Student: The target is the cellobiose-specific IIA component of a phosphotransferase system from Pectobacteriaceae, or possibly one domain of it.
Its sequence is: MDVETRMIELIVKSGETRSCAMEALRAARRGEWDHVDELLKMAAVALNRAQLIQTGFIGYQSKEKTNLELIVVHAQDHLMNAMLCRELAEEIIELRKDVSGVNMHMR
The starting nanobody is: QVQLQESGGGLVQAGGSLRLSCAASGNISNSDTVGWYRQAPGKEREFVAGIMLSLTSYADSVKGRFTISRDNAKNTVYLQMNSLKPEDTAVYYCAATLPSDYGTYWGQGTQVTVSS

Co-folded model of the target and the binder:
Amino acid sequence: MDVETRMIELIVKSGETRSCAMEALRAARRGEWDHVDELLKMAAVALNRAQLIQTGFIGYQSKEKTNLELIVVHAQDHLMNAMLCRELAEEIIELRKDVSGVNMHMR
Amino acid sequence: QVQLQESGGGLVQAGGSLRLSCAASGNISNSDTVGWYRQAPGKEREFVAGIMLSLTSYADSVKGRFTISRDNAKNTVYLQMNSLKPEDTAVYYCAATLPSDYGTYWGQGTQVTVSS
């Protein structure tokens, strides 16, 4: 799998992570807790795949194509946004569980 | 929010050609990432081709036979499939990832069947 394909896949998997995290937030608003768990698992799987692809890019440098370097940065921008979105969604979901009484032991 | 609709699938004999279209309900641009994927019965979904900015990429199994292109004025991405083989038989899906909301959106797929 060449560098270009890996960048496209990184963006797609990052977007799946973000989409699942945002849908988990919406499911939590509706009180659909089993669906929240499923969506968070799907987000984690997508994120793990994206991070594996990113690991293959550590230290990548292109001496001849500045556009390619910018495209790598663009792909990582999607990953960083997805990671932040997932982290915040998890915190918001835990807060909603606490408020709704779903969490029986609070910390 | 973007909705994607694939079209152009069908039945074709080996060696034939088809052009798939992925039409978006919202504006797409060169900064959007659009990919074509396919899933044969009993198999995992696999990458076929993708386009982002001026970058295009293809799975090894389709290089030289398939071409991805974008028409931003029509909000459509195309997959030109030439020299089709029975192994290309699958449901073909398009996916788009938008920089505006960072989400990935999928179409419902279009069936391509290549007969011997």
Where is the site?

Tutor: It is a mostly helical surface, covering target residues from D2 to R26 and from N67 to N81. Numbering is sequential along each chain, without an antibody scheme. Every structure here is modelled, and every binding outcome is computed rather than measured. Each mutant is built on and compared with the template, the best design so far. Substitutions are always in the nanobody, and the residues they touch are the target's.

Student: Take T33->I with G103->H. T33, in CDR1, rests against I8 and I11, while G103, in CDR3, grazes G15, R18 and S19.

Tutor: The pair is predicted to weaken binding greatly. No reliable pose emerges, so there are no new contacts to read. Either larger side chain might crowd the interface.

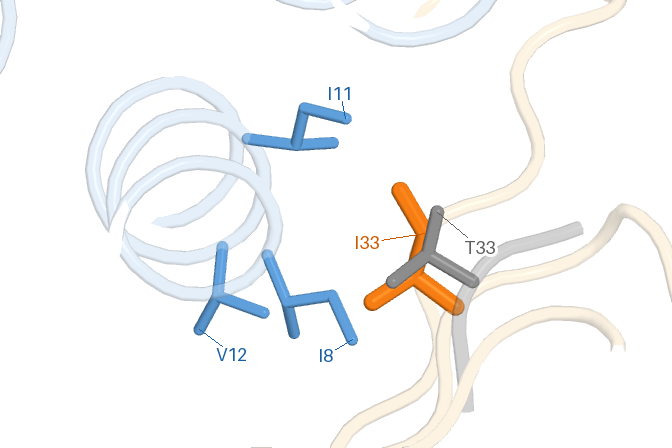
T33->I beside target I8, I11 and V12, with the old side chain gray, the new one orange and target residues blue. These views use one predicted model apiece and draw its polar contacts as dashes; the text counts only contacts that most of the models share.

Student: What about G50->F with T104->N? G50, in CDR2, brushes I8. T104, in CDR3, lies against G15 and E16 and hydrogen-bonds with their backbone, V12's backbone and S19.

Tutor: This is predicted to be strongly deleterious, leaving the pose uncertain. Phenylalanine may not fit where glycine sat, or asparagine may upset threonine's hydrogen bonds.

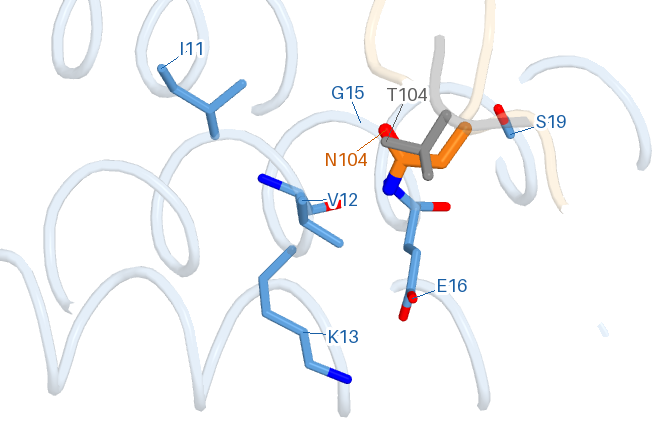
T104->N, overlaid on the template's pose, near target V12, G15, E16 and S19.

Student: And T33->L, M52->W and Y102->T? T33 touches I8 and I11; M52, in CDR2, touches I11 and I71; Y102, in CDR3, touches R18, H78 and N81.

Tutor: Together they are predicted to weaken binding sharply. Without a dependable complex, I can only suggest that leucine and tryptophan overfill the space around target I11.

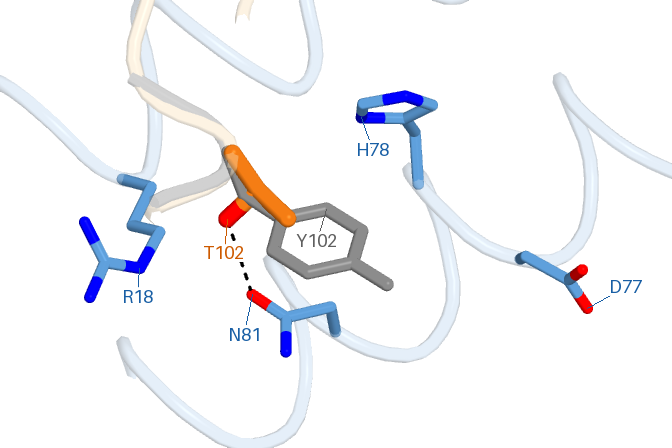
Y102->T near target R18, H78 and N81.

Student: Suppose we combine G50->E, at the light contact with I8, and M52->R, against I11 and I71.

Tutor: That is predicted to be highly deleterious, and no convincing pose forms. Burying charges against isoleucines strips away their water with little in return, which may be the problem.

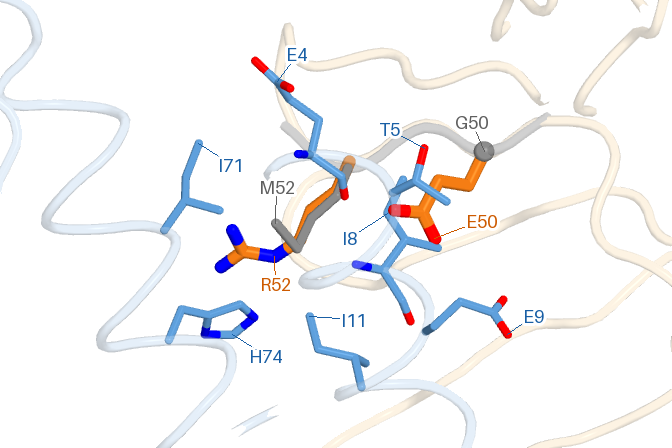
G50->E and M52->R, overlaid on the template's pose, near target I8, I11 and I71.

Student: How about T33->V with T97->K? T33 meets I8 and I11, and T97, in CDR3, also meets I11.

Tutor: Binding is predicted to weaken greatly, with no trustworthy arrangement. Valine is about threonine's size, so the long, charged lysine beside target I11 is the likelier culprit, though losing T33's hydroxyl could matter.

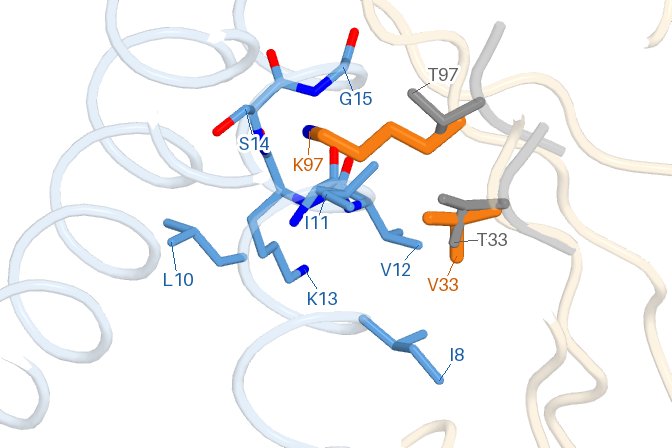
T33->V and T97->K, overlaid on the template's pose, near target I8, I11 and V12.

Student: Consider T56->S, S57->Y and Y102->L. In CDR2, T56 grazes E4, while S57 contacts E4 and hydrogen-bonds to D2 and T5. Y102 leans on R18, H78 and N81.

Tutor: The combination is predicted to be severely deleterious. The pose is unresolved, but tyrosine probably cannot reproduce serine's short-range hydrogen bonds. The other substitutions may contribute.

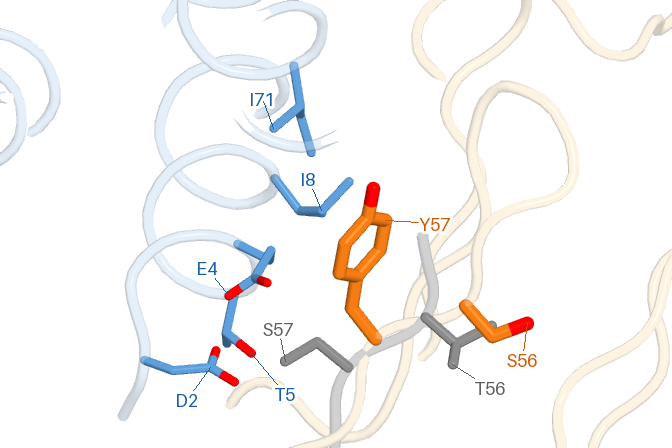
S57->Y and T56->S near target D2, E4 and T5.

Student: What does M52->V do alone, given methionine's contacts with I11 and I71?

Tutor: It is predicted to be neutral, so the template stays. Valine keeps I71 and trades I11 for I8. Nanobody S31 gains a backbone hydrogen bond to target H74, which P99 now also presses against. A smaller hydrophobic residue seems tolerable here.

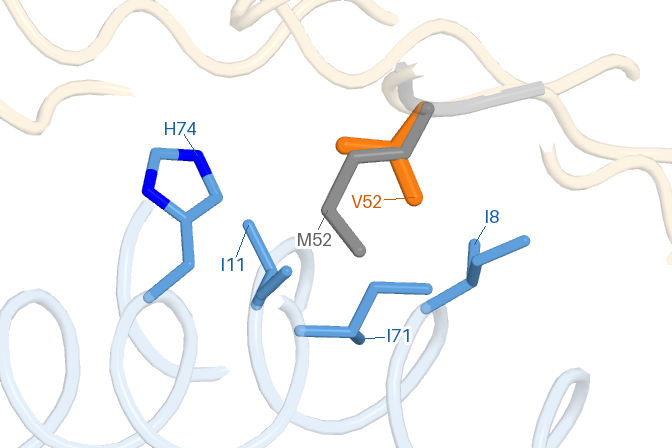
M52->V among target I8, I11, I71 and H74.

Student: Take T33->R, I51->V and T56->V. T33 sits against I8 and I11, while I51 skims I8 and T56 skims E4.

Tutor: These are predicted to weaken binding drastically, and the model finds no firm placement. Arginine against the target's isoleucines looks the poorest match, though it isn't tested alone.

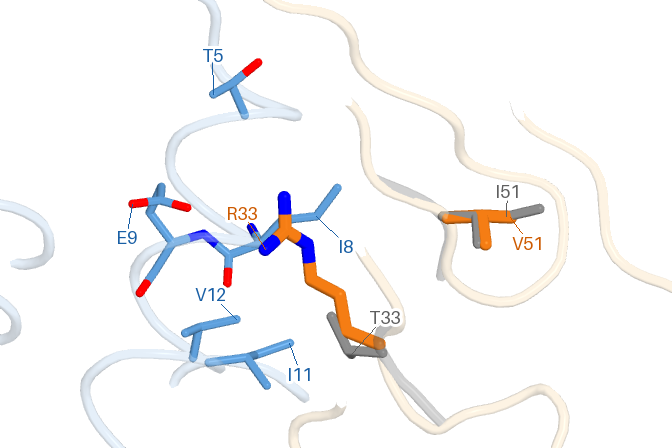
T33->R and I51->V, overlaid on the template's pose, near target I8, I11 and V12.

Student: Within CDR3, what about T97->E, P99->A and D101->P? T97 touches I11, P99 brushes H74 and H78, and D101's backbone hydrogen-bonds to R18.

Tutor: The set is predicted to be very deleterious, with no settled pose. Moving a proline could reshape the loop, and glutamate brings charge to a hydrophobic contact.

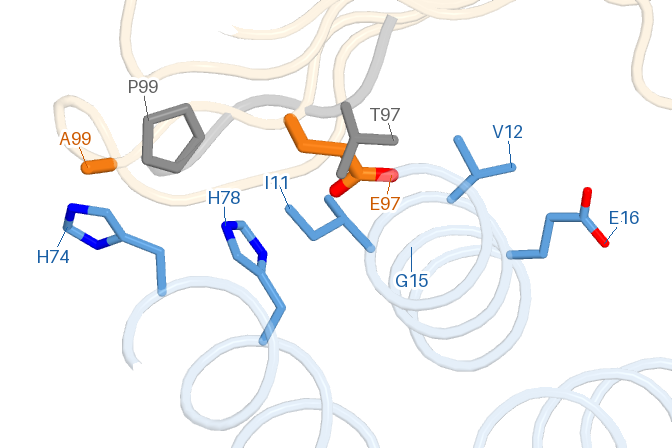
T97->E and P99->A near target I11, H74 and H78.

Student: And T33->W, T97->Q and G103->L? Both threonines contact I11, T33 also meets I8, and G103 lies lightly against G15, R18 and S19.

Tutor: They are predicted to weaken binding substantially. No credible complex forms, perhaps because all three residues grow, two of them beside the same target isoleucine.

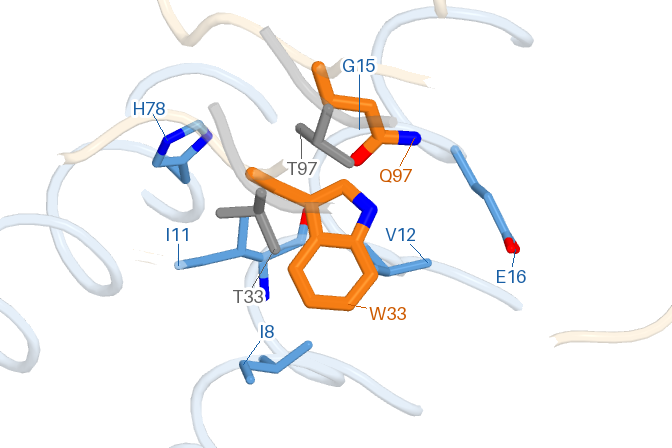
T33->W and T97->Q near target I8, I11 and V12.

Student: What happens with Y102->K alone, replacing the ring against R18, H78 and N81?

Tutor: It is predicted to strengthen binding, and this mutant becomes the template. Lysine keeps H78 and N81 but lets go of R18, so the ring appears dispensable. Nearby target D77 might favor a positive charge, but no salt bridge appears, and the contacts don't explain the gain.

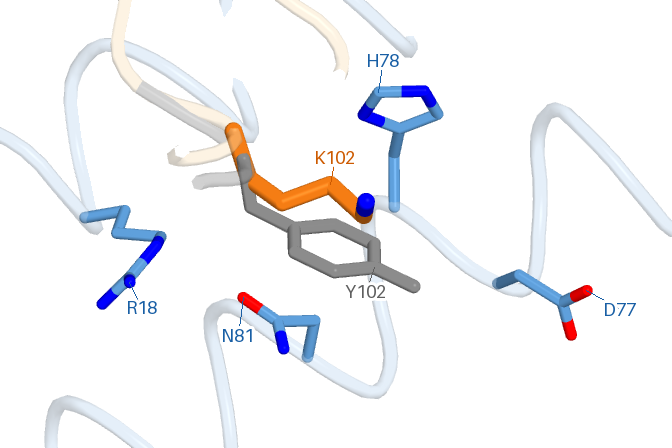
Y102->K near target R18, D77, H78 and N81.

Student: Consider S31->I, S57->T and G103->R. S31 has no stable contact, S57 hydrogen-bonds to D2 and T5 and touches E4, and G103 grazes G15, R18 and S19.

Tutor: This mutant is predicted to be beneficial, and all three substitutions enter the template. I31 makes no lasting contact. T57 keeps hydrogen bonds to D2 and T5, though not to T5's backbone. R103 lies along R18, S19 and M22, hydrogen-bonds to S19 and forms a salt bridge with E23, despite the like charge of R26 nearby.

Elsewhere, nanobody D32 gains hydrogen bonds to H74 and H78, while T104 loses its bond to E16's backbone. Arginine's reach is a plausible explanation, but the credit cannot be separated.

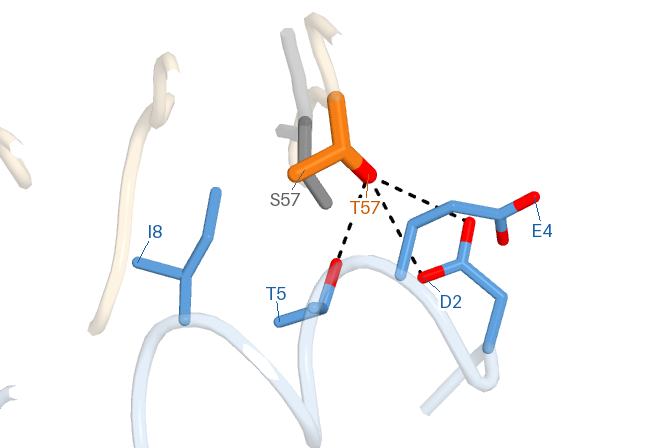
S57->T beside target D2, E4, T5 and I8.

Student: How do A95->P and D101->E fare? A95, at the base of CDR3, brushes V12, and D101 bonds to R18 through its backbone.

Tutor: They are predicted to weaken binding greatly. P95 packs against V12 and E101 keeps the backbone bond, but nanobody Y37 loses its hydrogen bond to target E9. Proline may distort the strand leading into the loop.

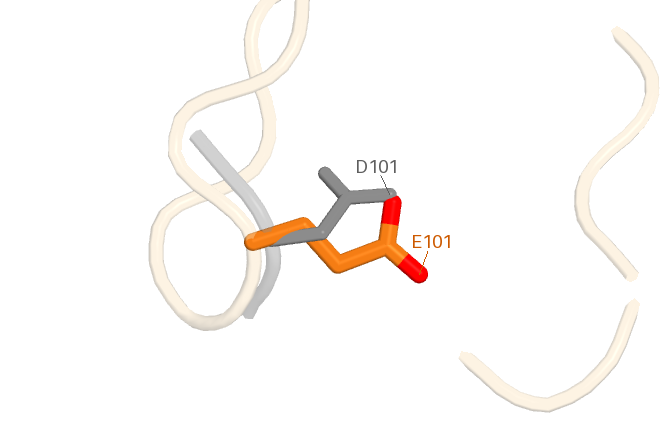
D101->E, with no target residue close enough to be drawn.

Student: What about M52->I with P99->R? In this template, M52 touches I8, I11 and I71, and P99 has no persistent contact.

Tutor: The pair is predicted to strengthen binding and becomes the template. I52 keeps those contacts and adds E4 and M7, while R99 finds no steady partner. Nanobody L53 now meets I71 and H74, F47 shifts from E9 to I8, and W106 stops packing against E16. Isoleucine may fill the hydrophobic patch more snugly, although R99 could act through the loop's shape or charge.

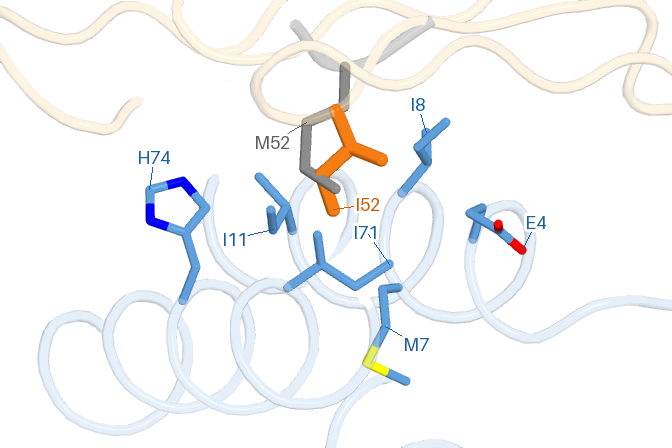
M52->I among target E4, M7, I8, I11 and I71.

Student: Take G35->L, L53->F and L55->I. G35 skims I8, both leucines touch I71, and L53 also touches H74.

Tutor: This is predicted to be strongly deleterious. L35 meets I8, E9 and V12, F53 keeps its partners, and I55 adds E4. However, nanobody F47 loses I8, and I52 loses M7 and I11. The added bulk may wedge the surfaces apart, so new contacts can come at the expense of existing ones.

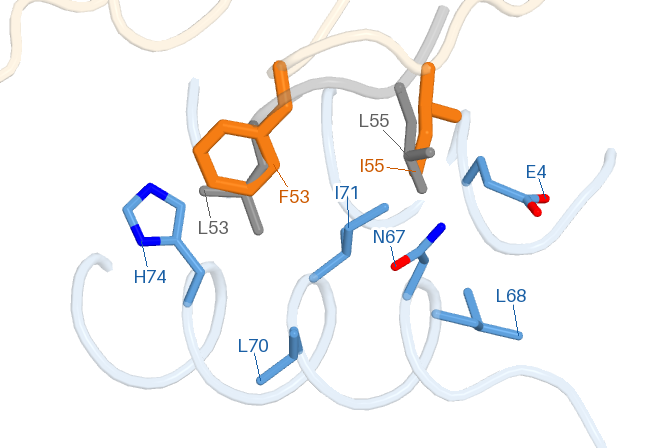
L53->F and L55->I near target E4, I71 and H74.

Student: And K102->R with R103->D? K102 rests on H78 and N81. R103 runs along R18, S19 and M22 and pairs with E23.

Tutor: Binding is predicted to weaken. R102 adds a salt bridge to D77 and D103 forms one with R18, but the M22 contact, S19 hydrogen bond and E23 bridge disappear. The new charge pairs apparently don't make up for the long side chain at 103, though R102 may share the blame.

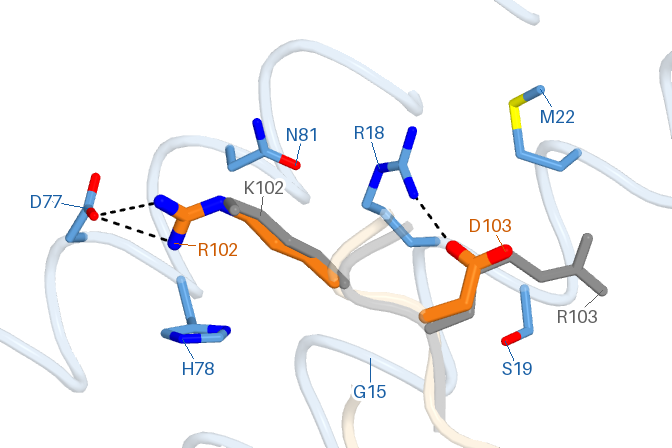
K102->R and R103->D near target R18, S19, M22 and D77.

Student: Suppose we pair G50->L, where glycine brushes I8, with T97->F, where threonine meets I11.

Tutor: That is predicted to be highly deleterious, without a reliable pose. Both new residues are hydrophobic like their target neighbors, so size seems a likelier problem than polarity.

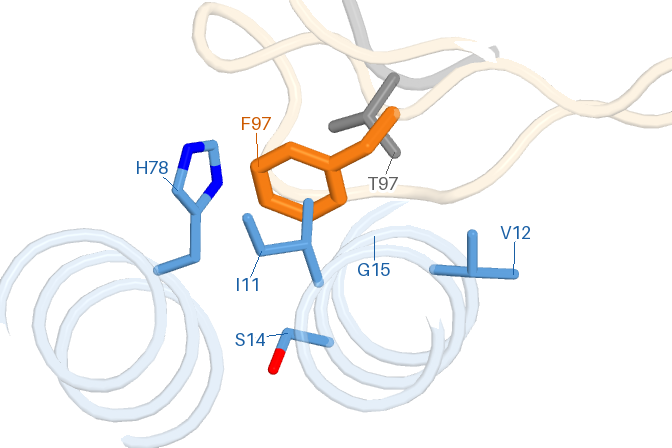
T97->F, overlaid on the template's pose, near target I11, V12 and G15.

Student: What about G50->L, beside I8, with L55->I, against I71?

Tutor: These are predicted to weaken binding severely, and no clear placement emerges. An earlier mutant containing L55->I at least keeps a pose, which casts suspicion on leucine at 50.

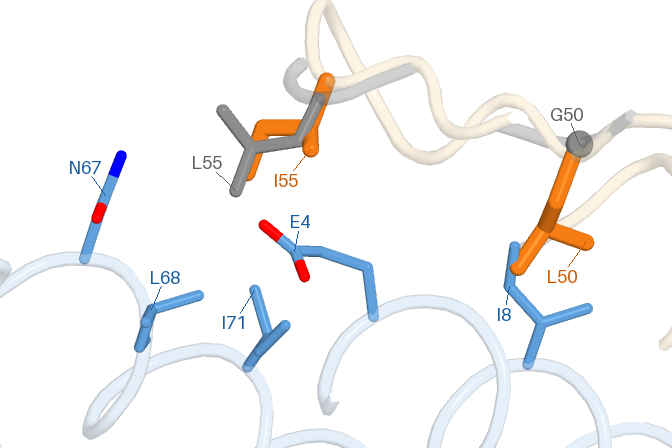
G50->L and L55->I, overlaid on the template's pose, near target E4, I8 and I71.

Student: Which design comes out best overall?

Tutor: The template carrying S31->I, M52->I, S57->T, P99->R, Y102->K and G103->R. It is predicted to bind far more strongly than the start, with a confidently modelled interface.
Its sequence is: QVQLQESGGGLVQAGGSLRLSCAASGNISNIDTVGWYRQAPGKEREFVAGIILSLTTYADSVKGRFTISRDNAKNTVYLQMNSLKPEDTAVYYCAATLRSDKRTYWGQGTQVTVSS

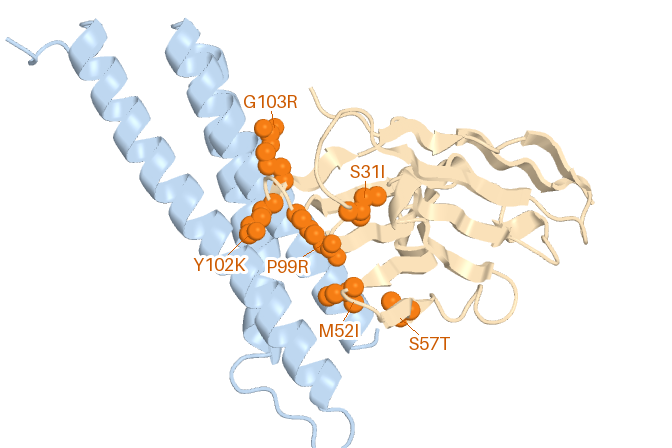
The whole final complex, with the target pale blue, the nanobody pale orange and side chains that differ from the start as orange spheres.

Student: So what does this target want from a binder?

Tutor: The predictions favor a close fit over the target's hydrophobic M7, I8, I11 and I71. The nanobody covers them with an aliphatic residue at 52, leucines at 53 and 55, F47, and compact threonines at 33 and 97.

Around that core, they favor hydrogen bonds: a small hydroxyl-bearing residue at nanobody position 57 for target D2 and T5, Y37 for E9, D32 for H74 and H78, T104 for the helix backbone at V12 and G15, and W106 for E16. In CDR3, they favor lysine at 102 against H78 and N81, and arginine at 103 reaching E23.

They disfavor bulk or charge at nanobody positions 33, 50 and 97, large or charged replacements at 52, a larger residue at 35, and new prolines in CDR3. Those warnings come from combined substitutions, so each is tentative. Only Y102->K is predicted to be beneficial in a mutant of its own.